# Designing a minibinder for a YbjN domain-containing protein

An arginine on a loop stands out as the only positively charged residue in this site on a YbjN domain-containing protein from Alphaproteobacteria. The rest of the site mixes acidic, polar and hydrophobic side chains on strands and loops. Every structure here is a model, and every gain, loss or tie is calculated rather than measured.

Target sequence: MNFVQQAQTKTPNHGLDVLEHLAEQRGWLLESLTNGDLVMESVGENCTYLIQFSWSDEYQSLHMSCSMDMRLSQKSAGNVNDLLASINSKLWIGHFAVMAGLNAPAFRHTIMMGNAGFEKAQEIEEIIEIGLGECERFYPAFQFAAFNNMPGQQAMDCALMECVGQA

Starting design, a helical minibinder of 86 residues: RRRRRRRRRRRALRRALRLLAIAIAQGDDAEIDAILDENPEFAALVLKSLSKYAGIKNKSDLWDEILADVADAIDDDDDDDDDDDD

In silico complex, binder last:
């Protein structure tokens, strides 16, 4: 008699299940935490980024946090907060925050999945790439603000000038 | 060679530190225990720091001091690795 009940308790693809499938296909090394969150590292030019993924059953959403390997102090909080305001006012996707406890800047974004499951796989991969790219782009700005006592707007402007590239 | 093994060791300690900080912020005691069980060298650094700050009663303040102290210990250990390389 419980056939229908079993089908109802096996929800469509959980956002973390989609992520695990992507990781298998791409060769990403994911680690499961005891609370069910998934983490991985990505070695970039500036640091090794730590990426954590969380699922919310309440919001049917996948949350990504990509943190920089920095240790911020309270003394730089003013410059860093000004920098956050400057960066976040210009971002189209995601936002930066300083993660409590970790005391490091992180790019954060949430994908509302609902029942979409694997239809969202490309979006998940794209946000990972966007997050890593934004972290690489703004890492020097956070260094300037946190460790060079640079006001946040100036730190952002200097970082963007460093991004003026040679093709 | 020995510098590359030291960099991998330092990276592993940094990873454990970052995961520990996350677990503390989330209040995930099971993950804290798992990190310490799986990383005995890291756990030794945490234990050493814990004994140093044993007088701090506020649990959040205690962890803040331990995390900072262990981070500094990981960075300082990088200097000592060059003594063995003749």

Each variant edits the parent, meaning the best design so far, and is compared with it. Edits are always to the binder.

## The contacts across helices 1, 2 and 4

Does Asp28Glu with Glu38Gln improve binding to the target?

Prediction: No, it is roughly neutral, and the parent stays. In the binder's loop after helix 1, Asp28 hydrogen-bonds to target Thr34, while the longer Glu28 rests against target Asn35. On helix 2, Gln38 removes a negative charge near target Glu31 but finds no stable partner. The edits may both matter little, or they may cancel.

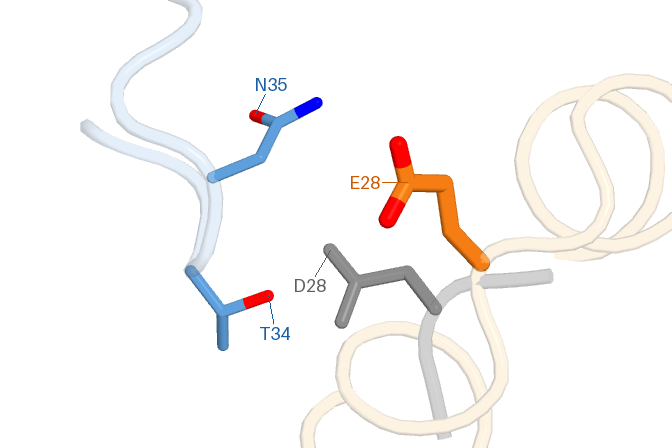
Asp28Glu beside target Thr34 and Asn35, with the old side chain gray, the new one orange and target residues blue. Here and below, any dashes link polar atoms that lie close in one sampled model; some don't hold up in repeat predictions, and the text doesn't count them.

Is Arg14Leu with Ala71Ile positive, negative or null for affinity?

Prediction: Negative, most likely. On helix 1, Arg14 forms a salt bridge with target Asp69, whereas Leu14 makes no lasting contact. On helix 4, Ile71 lies against target Arg71 as the alanine did. The lost charge pair is the likelier cause, though neither edit is tried alone.

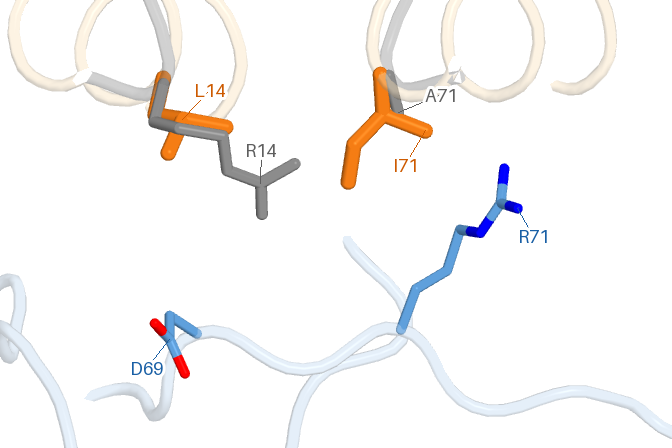
Arg14Leu and Ala71Ile with target Asp69 and Arg71.

Is Gln26Tyr with Glu31Ser likely to hurt the interaction?

Prediction: Yes, it likely does. Tyr26 on helix 1 gives up the glutamine's hydrogen bond to target Asn35 and only grazes target Gln52. Ser31 on helix 2 still hydrogen-bonds to target Thr34, but lacks the binder glutamate's packing against target Leu33 and Thr34. Either loss could be responsible.

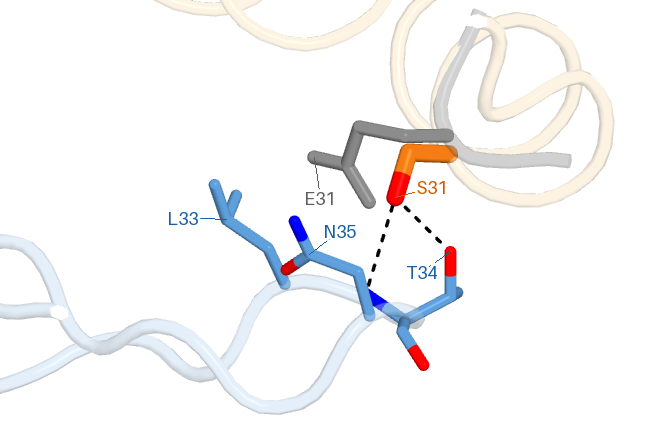
Glu31Ser near target Leu33, Thr34 and Asn35.

True or false: compared with the parent, Arg18Met changes binding very little.

Prediction: False; binding deteriorates. From helix 1, Arg18 hydrogen-bonds to the backbone of target Thr48, Ser67 and Met68 and to the Ser67 side chain. It also pairs with target Asp69 and packs against that residue, Leu50 and Leu102. Methionine preserves much of the packing but none of the polar bonds, which suggests that filling the space is not enough.

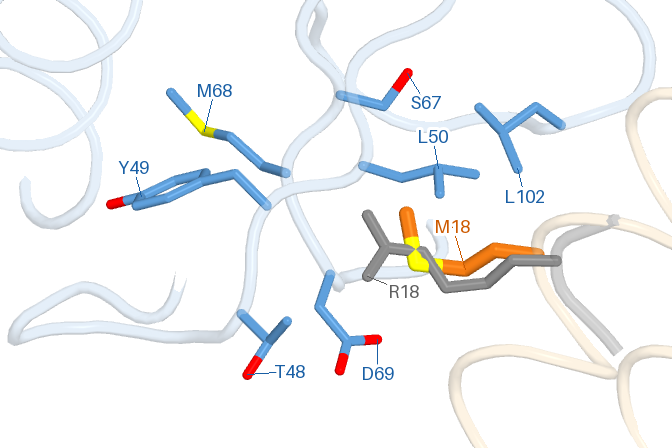
Arg18Met among target Thr48, Leu50, Ser67, Met68, Asp69 and Leu102.

Does Asp28Thr improve binding?

Prediction: No, it makes about no difference, and the parent stays. The loop's hydrogen bond to target Thr34 disappears, and Thr28 holds no contact in its place. That bond seems dispensable, perhaps because water can satisfy the same groups.

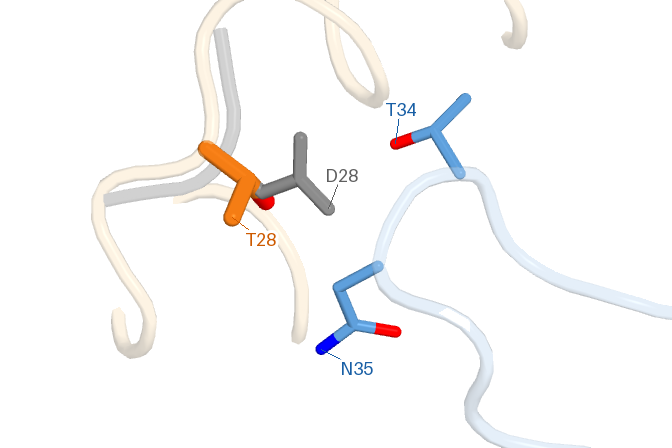
Asp28Thr beside target Thr34 and Asn35.

## Helix 1 and the target's strands

How does Arg15Glu rate for affinity: positive, negative or null?

Prediction: Strongly negative, most likely. Binder Arg15 forms salt bridges with target Glu31 and Glu41 and lies against the latter. With glutamate there, the model cannot place the binder reliably. Reversing the charge probably turns attraction to this acidic pair into repulsion.

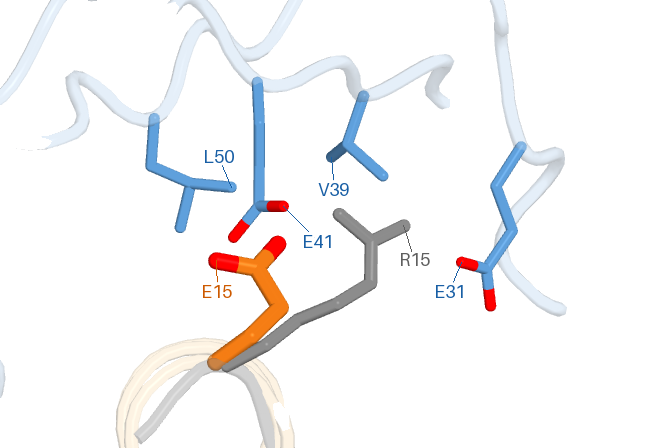
Arg15Glu, laid onto the parent's pose, with target Glu31, Val39, Glu41 and Leu50.

Could you say whether Arg18Lys with Leu19Tyr is likely to hurt the interaction?

Prediction: Yes, badly. No dependable binding position emerges, so the new contacts are unknown. Lysine keeps the charge of Arg18 but lacks its broad, hydrogen-bonding guanidinium group. Tyrosine may crowd the spot where Leu19 meets target Val39 and Leu50. The effects cannot be separated here.

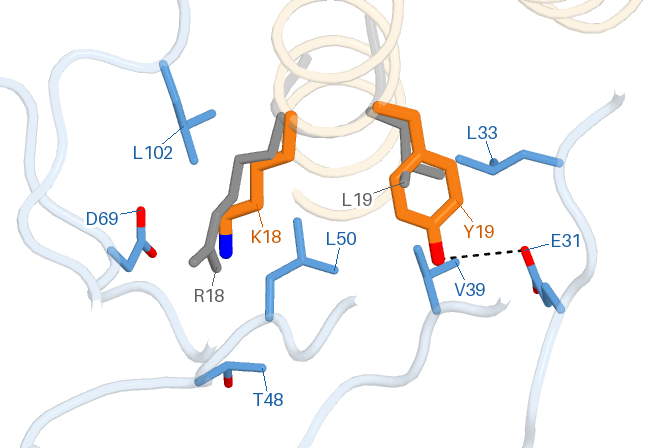
Arg18Lys and Leu19Tyr with target Val39, Thr48, Leu50, Asp69 and Leu102.

True or false: Arg18Val with Asp75Lys leaves binding much as it is.

Prediction: False; binding deteriorates sharply, and the arrangement of the complex becomes uncertain. Valine is short and nonpolar, unable to reproduce the bonds of Arg18. Asp75 on helix 4 has no regular target partner to lose, so suspicion falls mainly on position 18, although the charge reversal could contribute.

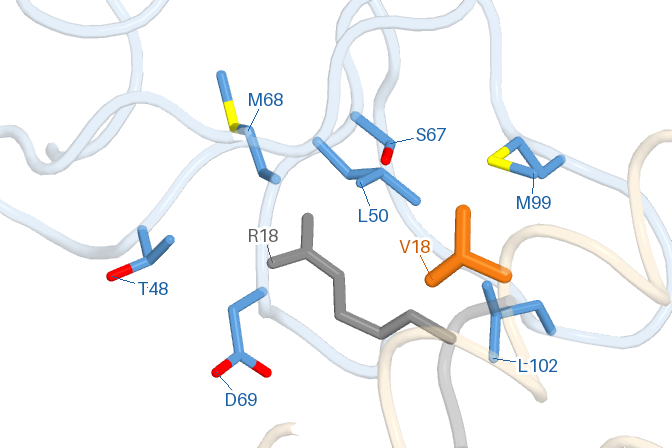
Arg18Val near target Thr48, Leu50, Ser67, Asp69 and Leu102.

Does Arg18Tyr with Ile22Gln improve binding?

Prediction: No, it makes binding far worse, with no trustworthy model of the complex. Tyrosine's rigid ring and hydroxyl are a poor match for the arginine's flexible, charged side chain. Gln22 also puts a polar group where the isoleucine packs against target Leu102. Both edits plausibly cost something.

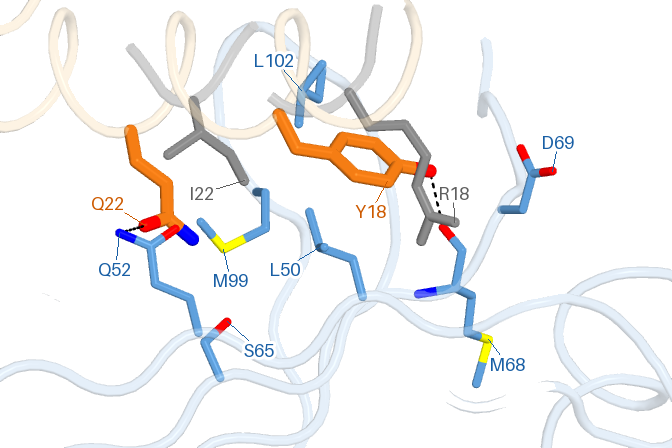
Arg18Tyr and Ile22Gln with target Leu50, Gln52, Asp69 and Leu102.

Is Arg18Ile positive, negative or null for affinity?

Prediction: Strongly negative, most likely. This edit alone leaves the model unsure where the binder sits. Isoleucine offers neither charge nor side-chain hydrogen bonds. It fares worse than methionine, perhaps because a short, branched side chain cannot follow the arginine's path over target Leu50 and Leu102.

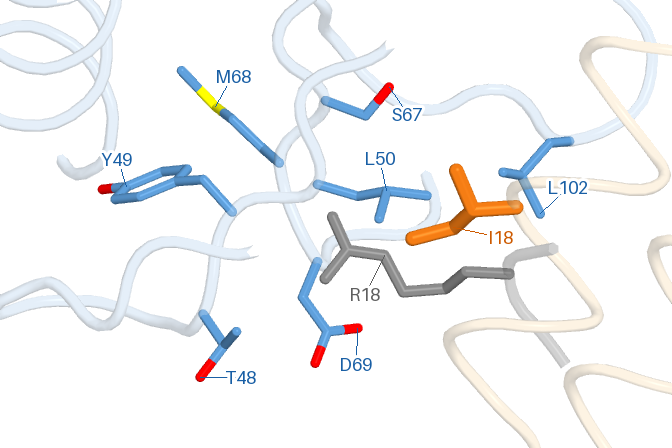
Arg18Ile among target Thr48, Leu50, Ser67, Asp69 and Leu102.

## Helices 1 and 2 around target Thr34 and Leu102

Is Ala34Arg likely to hurt the interaction?

Prediction: No, it should actually help, and this variant becomes the parent. Ala34 on helix 2 only brushes target Thr34, while Arg34 reaches target Glu31 and forms a salt bridge. The backbone of binder Glu31 loses its hydrogen bond to target Thr34, but added positive charge beside an acidic strand appears to outweigh that.

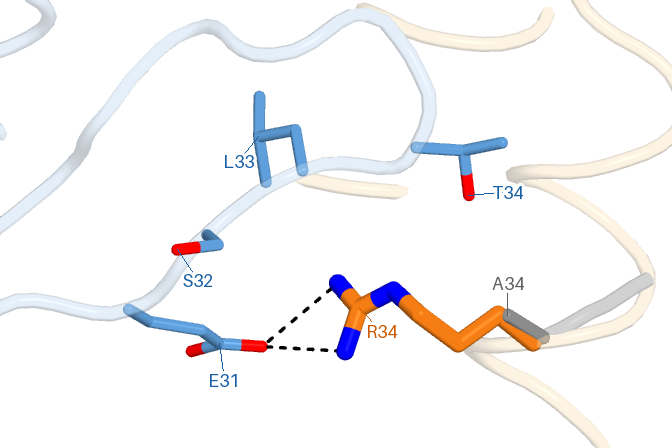
Ala34Arg with target Glu31, Ser32, Leu33 and Thr34.

True or false: Ala21Gly with Glu31Gln changes binding very little.

Prediction: False; binding improves, and both edits pass into the new parent. Gly21 on helix 1 trades the alanine's packing on target Leu102 for light contact with target Ala100, Gly101 and Leu102. Gln31 keeps the glutamate's contacts with target Leu33 and Thr34 and restores the bond from its own backbone to Thr34.

Nearby, binder Gln26 gains hydrogen bonds to target Asn35 and Asp37, and binder Asp28 to target Thr34. Removing a negative charge, trimming a methyl group or both may let the helices settle more snugly.

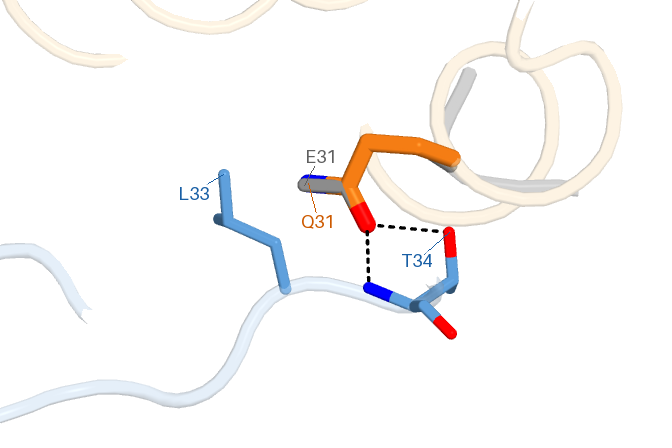
Glu31Gln against target Leu33 and Thr34.

Does Arg18Tyr with Leu19Tyr improve binding?

Prediction: No, it makes binding much worse, and the binder's position is unresolved. The parent's Arg18 network is given up, along with the leucine that rests on target Val39. Neighbouring aromatic rings may be too bulky here, but losing the arginine could be enough by itself.

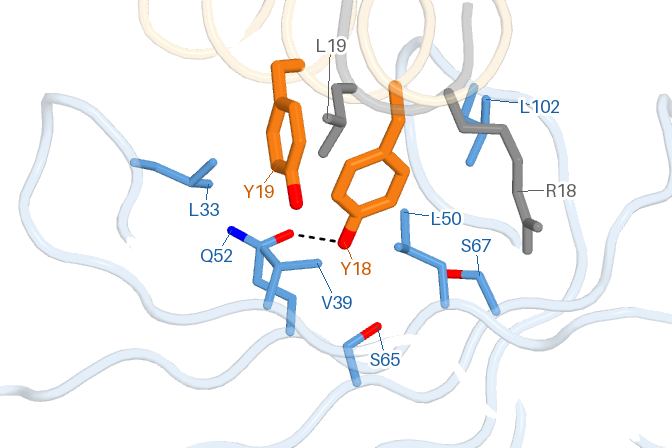
Arg18Tyr and Leu19Tyr with target Leu33, Val39, Leu50, Ser67 and Leu102.

How does Ala25Phe rate for affinity: positive, negative or null?

Prediction: Negative, most likely. Ala25 on helix 1 skims target Ala100 and Gly101. Phenylalanine packs against Ala100, but binder Arg18 loses its salt bridge to target Asp69. The ring may nudge the helix out of place, buying local contact at the cost of a more valuable one.

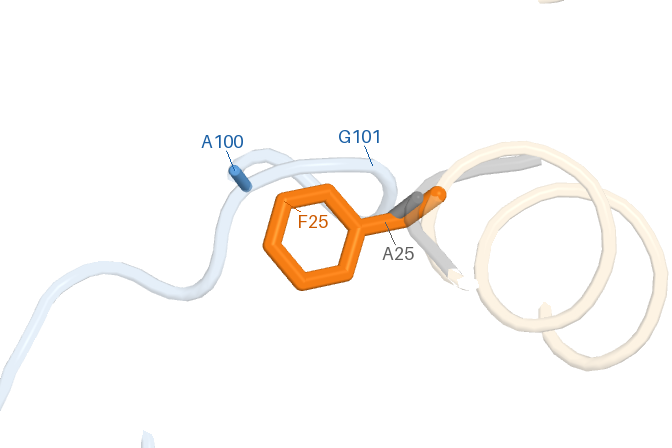
Ala25Phe beside target Ala100 and Gly101.

Could you say whether Arg18Lys alone is likely to hurt the interaction?

Prediction: Yes, severely. Lys18 still packs on target Leu50 and Leu102 and bonds to the Thr48 backbone. However, it pairs with target Glu41 instead of Asp69 and loses the bonds to target Ser67 and Met68. Binder Gln31 also loses a hydrogen bond to target Thr34. Positive charge apparently cannot stand in for arginine's reach and hydrogen-bonding geometry.

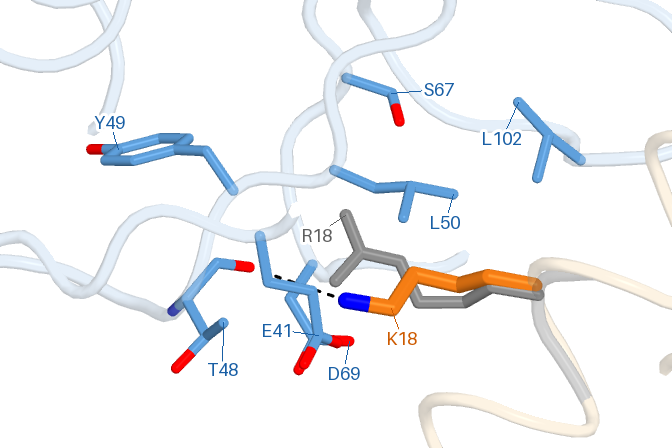
Arg18Lys among target Glu41, Thr48, Leu50, Ser67, Asp69 and Leu102.

True or false: Leu19Ile with Gln31Tyr changes binding very little.

Prediction: False; binding deteriorates greatly. Ile19 leaves target Val39 and makes only glancing contact with target Glu31 and Leu33. Tyr31 packs on Leu33 and hydrogen-bonds to target Glu31, but abandons the glutamine's contacts with target Thr34. Binder Arg34 also loses a hydrogen bond to the backbone of target Ser32. The damage spans both helices and cannot be assigned to one edit.

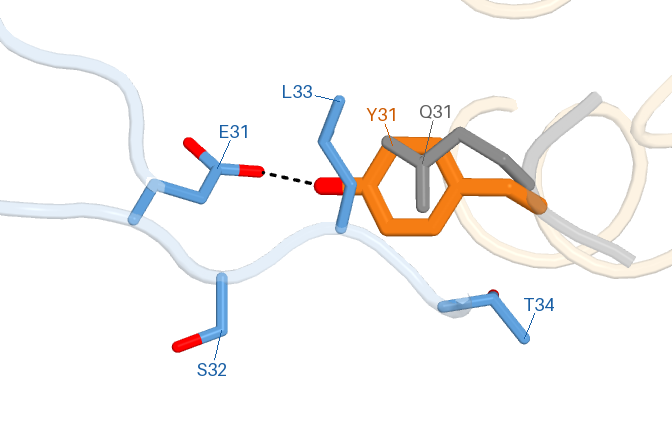
Gln31Tyr with target Glu31, Ser32, Leu33 and Thr34.

## Helices 2 and 4, and target Arg71

Does Ile35Val with Ala68Asp improve binding?

Prediction: Yes, and both edits are carried forward. Position 35 on helix 2 has no sustained target contact with either side chain. On helix 4, Ala68 scarcely reaches target Arg71, whereas Asp68 forms a salt bridge with it, and binder Asp64 now does too. This charge pairing is the likelier explanation, though an indirect effect of Val35 remains possible.

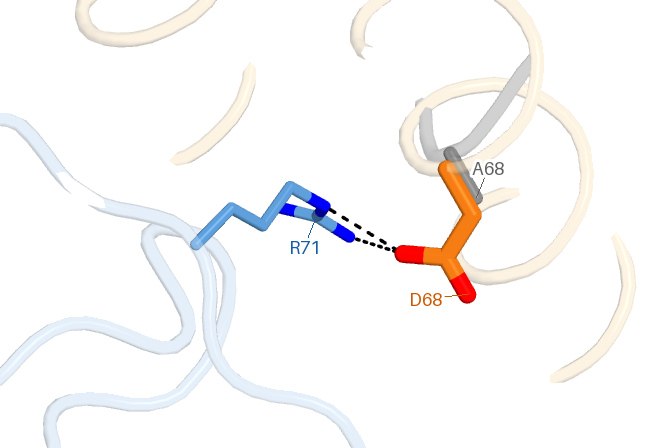
Ala68Asp beside target Arg71.

Is Asp64Asn positive, negative or null for affinity?

Prediction: Null, most likely, so the parent stays. The salt bridge from position 64 to target Arg71 gives way to faint contact with Arg71 and target Asn103. With binder Asp68 available to pair with the arginine, the charge at 64 may be redundant.

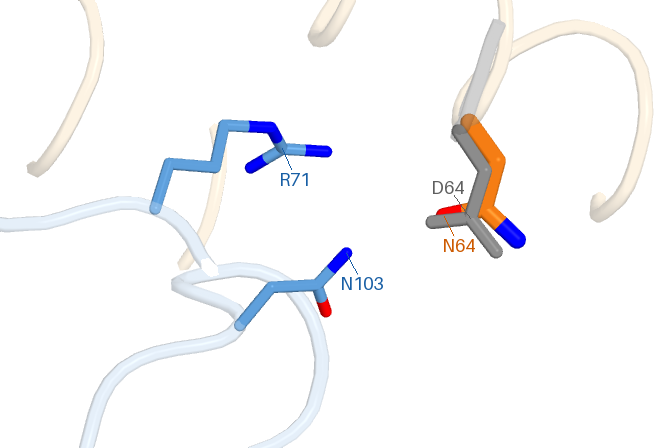
Asp64Asn near target Arg71 and Asn103.

## The whole interface

The best design carries Ala21Gly, Glu31Gln, Ala34Arg, Ile35Val and Ala68Asp. It is predicted to bind far better than the starting design, and its interface is modelled with confidence.

Final sequence: RRRRRRRRRRRALRRALRLLGIAIAQGDDAQIDRVLDENPEFAALVLKSLSKYAGIKNKSDLWDEILDDVADAIDDDDDDDDDDDD

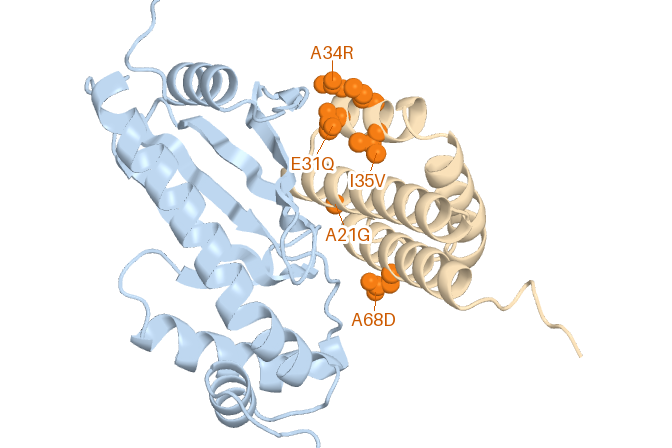
The final complex, with the target pale blue, the binder pale orange and side chains that differ from the start as orange spheres.

What does this target want from a binder?

Above all, the predictions favor arginine at binder position 18, bonding to the target backbone at Thr48, Ser67 and Met68 and pairing with Asp69. Every replacement tried there fares worse, even lysine. They also favor Arg15 facing target Glu31 and Glu41, and probably Arg14 beside target Asp69. Binder Leu19 and Ile22 supply hydrophobic packing on target Val39 and Leu102, though neither is edited alone.

Around the target's Thr34 loop, the favored design uses glutamines at 26 and 31. Arginine is preferred to alanine at 34, although in the final model it bonds to the backbone of target Ser32 and packs on Thr34 instead of pairing with Glu31. On helix 4, an aspartate at 68 appears to suit target Arg71, while positions 28 and 64 tolerate the changes tried.

The predictions argue against replacing Arg18, putting an acid at 15 or adding a bulky ring at 25. On the weaker evidence of paired edits, they also discourage tyrosine at 19, 26 or 31.